Interviewer: The starting design is a 92-residue minibinder against a bacterial gamma-glutamylcyclotransferase AIG2-like domain-containing protein.

The target sequence is: MYHFGYGSNLSIDFVKKELIPNAKFVMNGYLPNFEVQFPFWSEKRQGGFSGIMEAPGELVHGALYEVTEQELLTLDNLEGVYKDLYKRETFLVLGEDGKFHPADLYRVIDPKGPFPPSRSYVEIMLTGARGLDLDPEYIKKIEEFYRQGQ

The starting binder is: MRSPREVIEEIARRLSPRNKRRLRRLLDIDGGFNPGGAESQEEANEALEELEEIVEEDNLREIAEEGFSKLPPEVRILAIALSAAGLIAAER

Predicted complex (target, then binder):
Amino acid sequence: MYHFGYGSNLSIDFVKKELIPNAKFVMNGYLPNFEVQFPFWSEKRQGGFSGIMEAPGELVHGALYEVTEQELLTLDNLEGVYKDLYKRETFLVLGEDGKFHPADLYRVIDPKGPFPPSRSYVEIMLTGARGLDLDPEYIKKIEEFYRQGQ
Amino acid sequence: MRSPREVIEEIARRLSPRNKRRLRRLLDIDGGFNPGGAESQEEANEALEELEEIVEEDNLREIAEEGFSKLPPEVRILAIALSAAGLIAAER
Repeated sequence: MYHFGYGSNLSIDFVKKELIPNAKFVMNGYLPNFEVQFPFWSEKRQGGFSGIMEAPGELVHGALYEVTEQELLTLDNLEGVYKDLYKRETFLVLGEDGKFHPADLYRVIDPKGPFPPSRSYVEIMLTGARGLDLDPEYIKKIEEFYRQGQ
Repeated sequence: MRSPREVIEEIARRLSPRNKRRLRRLLDIDGGFNPGGAESQEEANEALEELEEIVEEDNLREIAEEGFSKLPPEVRILAIALSAAGLIAAER
């Protein structure tokens, strides 16, 4: 089964160190008609964390991971699913292989703000995006999040 | 030079009325490539085949050559077509 990462999960290193140690990155993926915003406040990082919001005509770039059911349950806890912070949803994600993959992702249940992005969080996103060699125009969007952040 | 958004908007204008309707059926109401639509690989493959037919019927490949520089050409056109479908669905 697949998991789609669009925030800190763009960083394979961060995923392995902080989330699921046996993470298996597969390929880049794309989710149409959504965009990344920062609708979740993090007290720990004193700024906004990412969430996807419906945005006709936009495209989210991210990472597809192959995960076990146990790894998904671990992500559920880390994303605060049982605390109603993020919800897990299944979407069709367009893979770098030109195929659609059903993939689970996490979306903020009760979006607020949006808040100024947490710069330390966006640094993780930038490191991930560069490591995945994402499209330069998309990386520029993430760099703008950093400039707008705190 | 055209931005990815400009390319997406041009494709939305070029789509035939028939193919706009087909694309709306591939998307759910919120314009996403829908979380409840295809839950199996078989359904995903059928959706891809229909999308590819629409791309060929309306000659969308040539327009998409300039979008997203790092995406493989086949991925680029599919991504752009789906984003254009979202714009069309949002018009109501």

How does it sit?

Designer: Binder helix 5 lies across the target, with V75, L78, A79 and L82 against a nonpolar patch that includes target Y30, P32, L59, L94 and F100. Further along, binder S83, L87 and A90 meet the target's P56–E58 loop. Binder helix 3 covers target L92 and F100, the binder's F68–L71 loop reaches target H61, D133 and D135, and binder R5 forms a salt bridge with target E58. These structures are models, and every effect on binding is an estimate untested by experiment.

Interviewer: Is the A47->E variant a downgrade from the starting design?

Designer: Yes, a predicted downgrade. Binder A47, in helix 3, only grazes target F100, and glutamate finds no lasting partner. A charge beside that aromatic ring probably costs something with nothing in return. The starting design remains the incumbent, the best so far, on which each new variant is built.

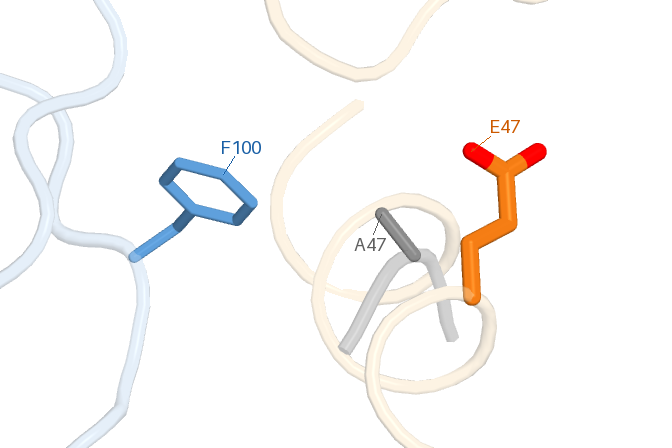
Binder A47->E near target F100, with the old side chain gray, the new one orange and target residues blue. Each close-up shows one of several predicted models, with close polar atoms joined by dashes; some don't hold up in repeat predictions, and the text doesn't count them.

Interviewer: Does L71->I damage binding?

Designer: It doesn't; predicted binding improves. In its binder loop, leucine rests against target Y30, while isoleucine keeps that contact and also reaches target H61. Binder K70 loses touch with target P136. Branching closer to the backbone may fit this spot better. The new incumbent carries I71.

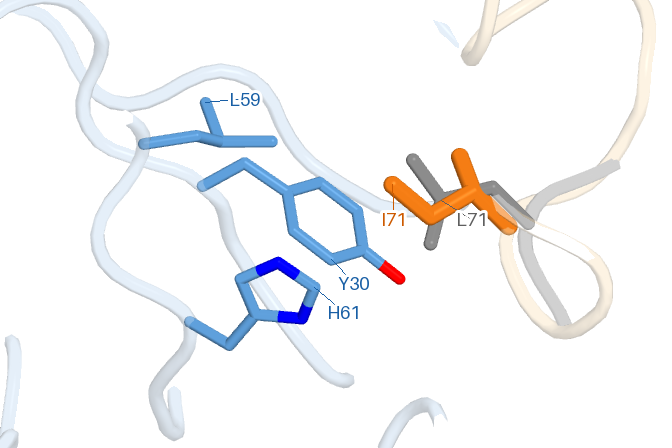
Binder L71->I with target Y30, L59 and H61.

Interviewer: Gain, loss or no change from L51->V + A79->Y?

Designer: A large predicted loss, so neither is kept. Binder L51, in helix 3, has no stable target contact, whereas A79, in helix 5, sits against target L59. The variant has no reliable placement on the target. Tyrosine may be too bulky for alanine's space, but the two mutations are not separated.

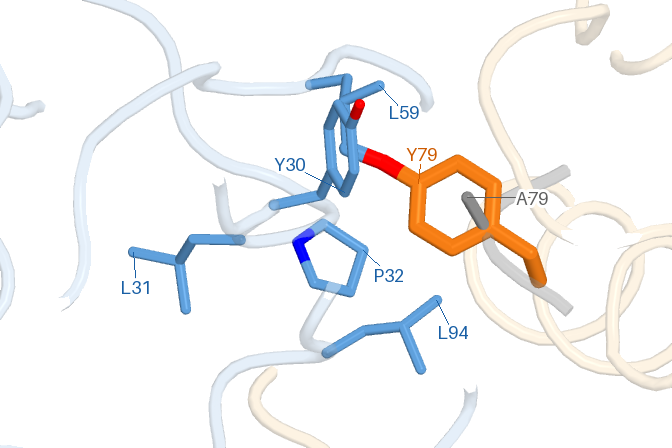
Binder A79->Y with target Y30, L31, P32, L59 and L94.

Interviewer: Should L87->E count as a downgrade from the incumbent?

Designer: Yes, a severe one in the predictions. Glutamate lies against target P56 and G57 just as leucine does, but presumably pays to shed water there, near the acidic target E58. Contacts also shift elsewhere: binder F33 gains a backbone hydrogen bond to target N33, and binder Q41 loses its bond to the backbone of target F100. The incumbent stands.

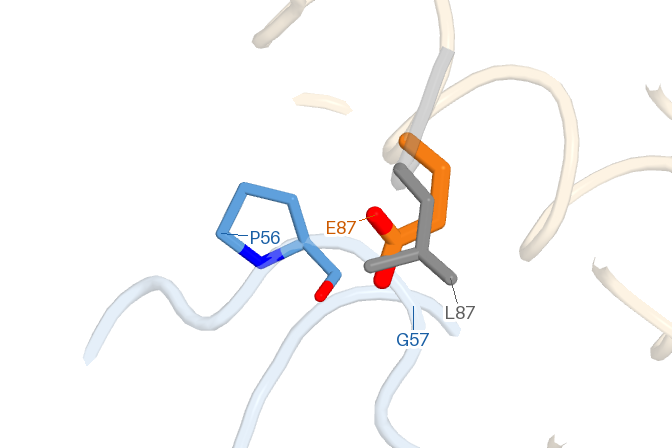
Binder L87->E with target P56 and G57.

Interviewer: Assess whether L78->M + L82->E damages binding.

Designer: It does; predicted binding suffers badly, and both are dropped. In helix 5, binder L78 only brushes target L94 and G98, but L82 nestles against target P32 and F100 while its backbone hydrogen-bonds to target N33. No trustworthy bound arrangement emerges for the variant. Burying a charge at 82 is the likelier cause, though methionine may contribute.

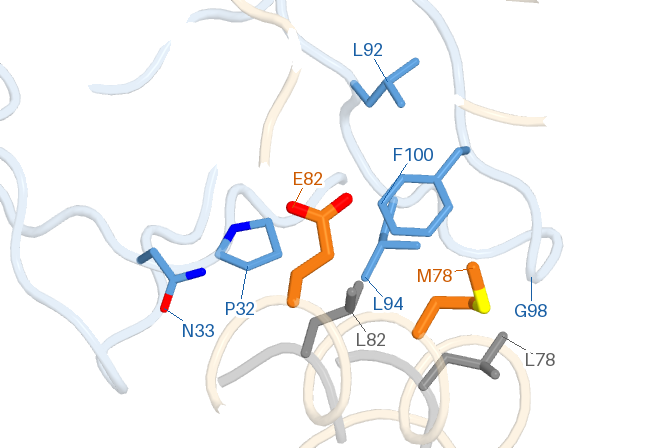
Binder L78->M + L82->E with target P32, N33, L94, G98 and F100.

Interviewer: Gain, loss or no change from F33->I?

Designer: Essentially no change is predicted. Binder F33, in a loop, lies against target N33, E54 and P56, while isoleucine merely skims target F34. Binder I71 also loses target H61. The contacts don't explain why this costs so little. The incumbent keeps F33.

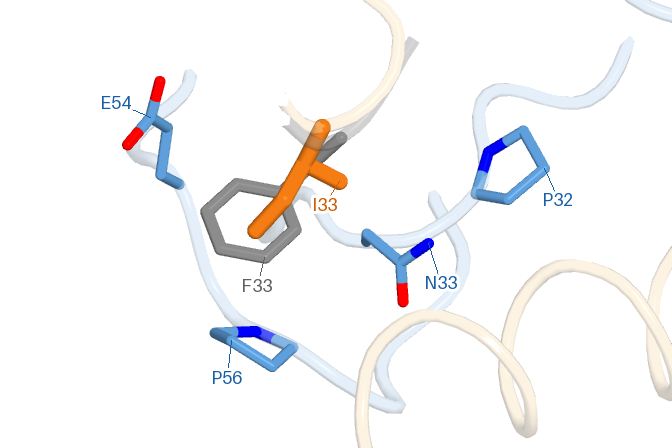
Binder F33->I with target P32, N33, E54 and P56.

Interviewer: Would you call S83->G a downgrade?

Designer: No, the prediction is a lateral move. Binder S83, in helix 5, touches target G57 and hydrogen-bonds to the backbone of target E58. Glycine hardly reaches target N33 and G57, and binder I71 again loses target H61. However, binder R5 and I8 now meet target G57, and R5 bonds to the backbone of target P56, which may compensate. The mutation is not carried forward.

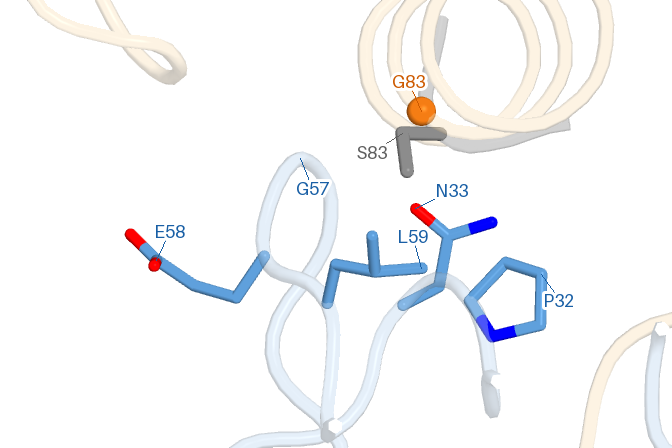
Binder S83->G with target N33, G57, E58 and L59.

Interviewer: Does Q41->E + F68->L hurt binding?

Designer: It does; modelled binding suffers. At binder position 41, in helix 3, a hydrogen bond to the backbone of target F100 gives way to contact with target P102. Binder F68 lies against target L59 and H61, whereas leucine only grazes target D135. Losing the ring's coverage is a plausible cause, but this pair alone cannot assign blame. The incumbent is unchanged.

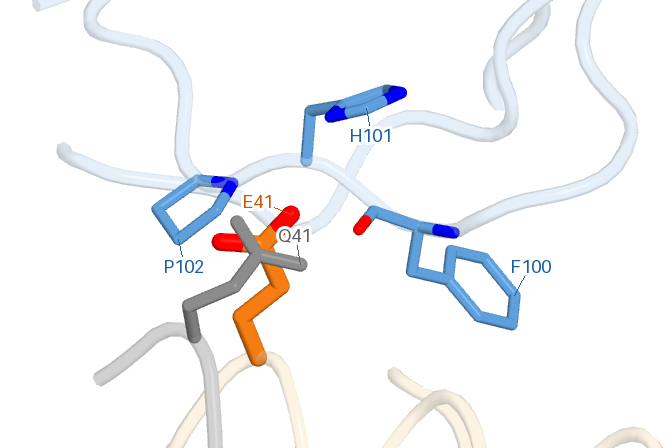
Binder Q41->E with target F100, H101 and P102.

Interviewer: Is P35->L a gain, a loss or no change?

Designer: No real change in the predictions. The binder's loop proline touches target F100, and leucine adds target L92. The extra nonpolar contact may be offset by a more flexible loop. P35 stays.

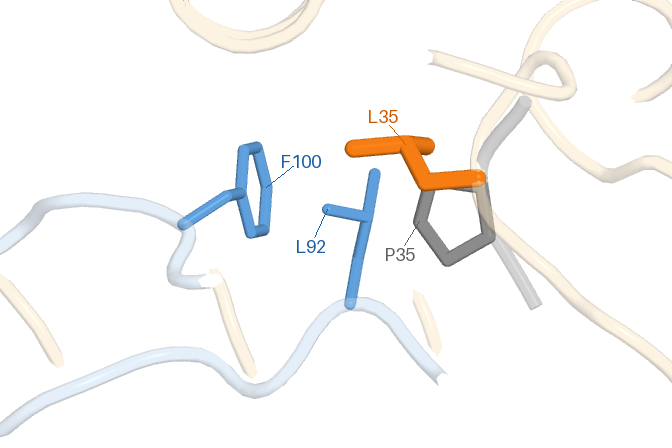
Binder P35->L with target L92 and F100.

Interviewer: Is Q41->E + S83->A + L87->I a step down from the incumbent?

Designer: No, a predicted upgrade, and all three are carried forward. Binder E41 again trades the bond to target F100 for contact with target P102. Binder A83 and I87 both rest on target G57, giving up the bond to target E58 and the contact with target P56, respectively. Meanwhile, binder R5 gains target G57 and a hydrogen bond to the backbone of target P56, and binder K70 regains target P136. Nonpolar side chains at 83 and 87 may let this target loop settle against R5, but no single mutation can take the credit.

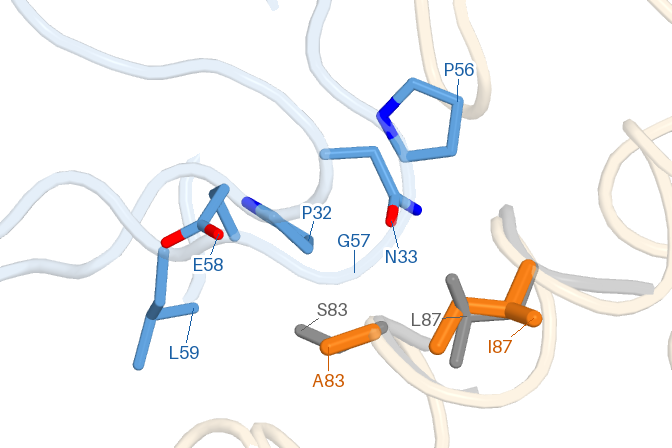
Binder S83->A + L87->I with target N33, P56, G57 and E58.

Interviewer: Assess whether S69->K damages binding.

Designer: It doesn't; computed binding improves, and K69 joins the incumbent. Either residue in this binder loop hydrogen-bonds to target D135 through its backbone, so the contacts don't explain the gain. A positive charge may suit the acidic neighborhood of target D133, D135 and E137.

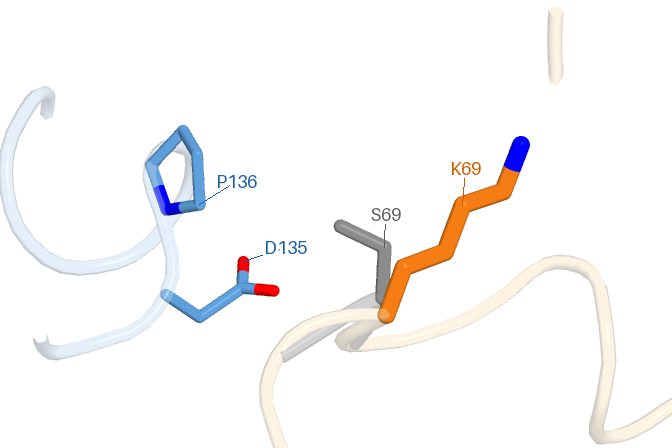
Binder S69->K with target D135 and P136.

Interviewer: Gain, loss or no change from G86->H?

Designer: A heavy predicted loss. Binder G86, in helix 5, lightly touches target N33 and P56, and the histidine variant cannot be placed with confidence. The helix probably passes too close to the target to accommodate a ring. Glycine stays.

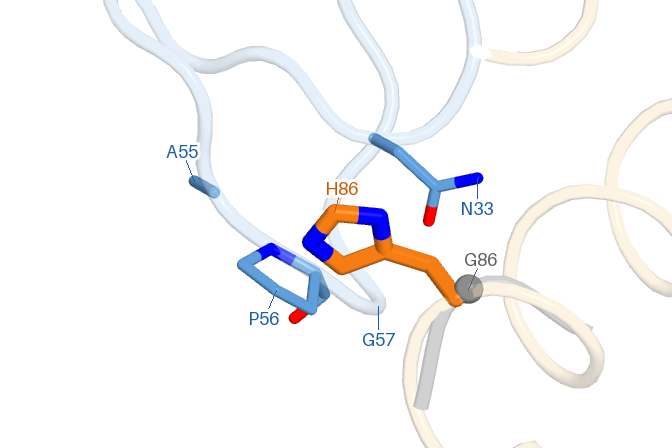
Binder G86->H laid onto the earlier design's pose, with target N33, A55, P56 and G57.

Interviewer: Should G36->A + L82->E + A83->L be considered a downgrade?

Designer: Yes, a large predicted downgrade, and none is kept. Binder G36, in a loop, has no consistent target partner. Binder L82 covers target P32 and F100, and binder A83 meets target G57. How the variant would sit is uncertain. Both variants containing L82->E fare badly, which casts suspicion on that charge without isolating it, and leucine at 83 could also crowd the target loop.

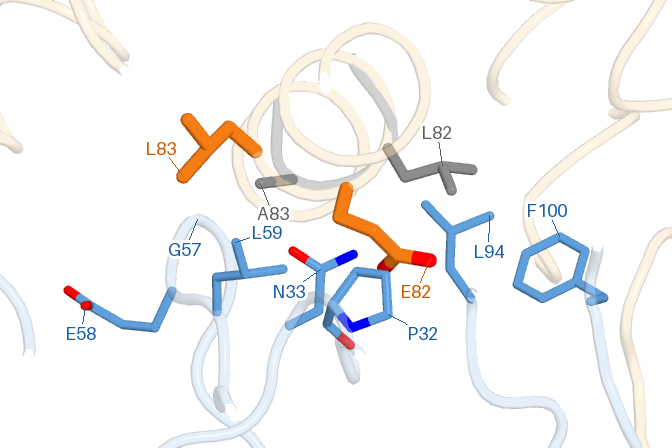
Binder L82->E + A83->L laid onto the earlier design's pose, with target P32, N33, G57 and F100.

Interviewer: Does R5->Y + N45->V damage binding?

Designer: It does; expected binding falls sharply. In helix 1, binder R5 supplies the salt bridge to target E58 and the bond to the backbone of target P56. Tyrosine instead leans on target E58 and K141, hydrogen-bonding to the latter. In helix 3, binder N45 touches target K99 and F100 and bonds to the F100 backbone, while valine holds no contact. Binder L48 also loses target K99. Either set of lost polar interactions could matter, and the incumbent keeps both residues.

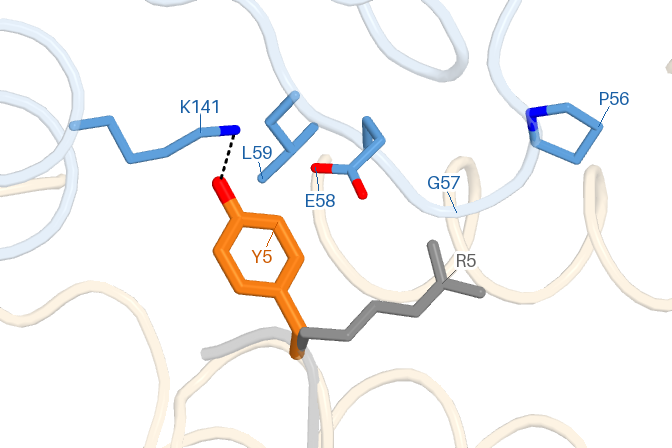
Binder R5->Y with target P56, G57, E58 and K141.

Interviewer: Gain, loss or no change from G32->F + S40->I?

Designer: A predicted gain, giving a new incumbent. Neither original residue steadily engages the target. Now binder F32, in a loop, meets target F100, and binder I40, in helix 3, meets target L92. Nearby, binder F33 reaches target P32, binder P35 reaches target E89, and binder G36 forms a backbone-to-backbone hydrogen bond with target T90. The pair seems to cover more of the nonpolar face of the target's strands and reseat the binder loop.

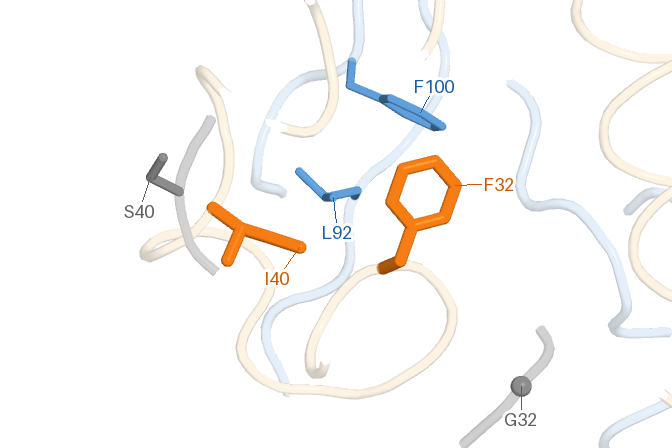
Binder G32->F + S40->I with target L92 and F100, the old binder laid onto the new pose.

Interviewer: Is F32->S a downgrade from that incumbent?

Designer: Yes, a predicted downgrade. Binder F32 lies against target F100, whereas serine only brushes target F91. Binder K70 picks up target L134, but binder F68 loses target E137 and binder L78 loses target L94. Since I40 is still present, this suggests that the ring itself contributes, leaving the share of I40 unknown. F32 stays.

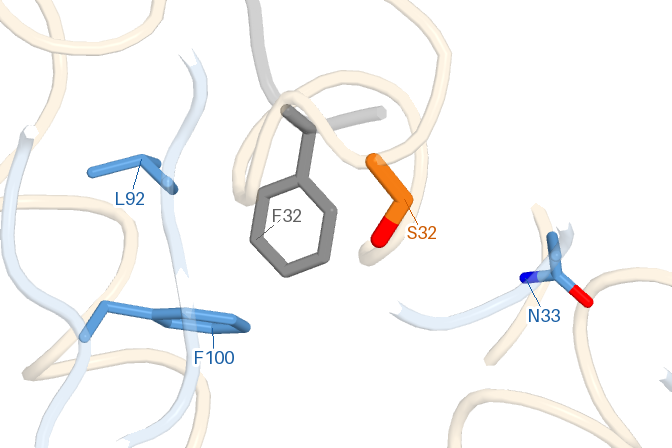
Binder F32->S with target N33, L92 and F100.

Interviewer: Which design is best overall?

Designer: The one carrying G32->F + S40->I + Q41->E + S69->K + L71->I + S83->A + L87->I. It is predicted to be far better than the start, and its interface is modelled with confidence.

Its sequence is: MRSPREVIEEIARRLSPRNKRRLRRLLDIDGFFNPGGAEIEEEANEALEELEEIVEEDNLREIAEEGFKKIPPEVRILAIALAAAGIIAAER

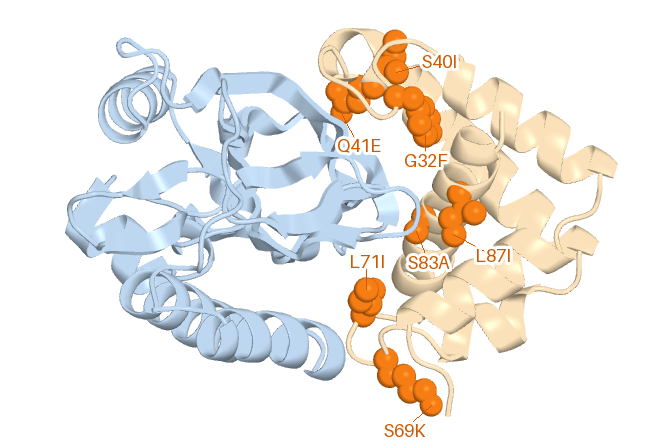
The whole final complex, with the target pale blue, the binder pale orange and side chains that differ from the start as orange spheres.

Interviewer: What does this target want from a binder?

Designer: The predictions favor nonpolar coverage of target Y30, P32, L59, L92, L94 and F100. Binder V75, L78, A79 and L82 form the center, flanked by branched I71 and aromatic F68 on one side, and by F32, I40, A44 and L48 on the other. Facing the target's P56–G57 loop, they favor a small residue at binder position 83, glycine at 86 and an aliphatic side chain at 87.

Around the rim, they favor matched polar groups: binder R5 for target E58, binder N45 for the backbone of target F100, and binder K69 and K70 near target D133 and D135.

They disfavor glutamate at binder positions 47 and 87, histidine at 86, and serine in place of the ring at 32. Charge at 82, bulk at 79 or 83, and replacing R5, N45 or F68 also look risky, though that evidence comes only from combined mutations.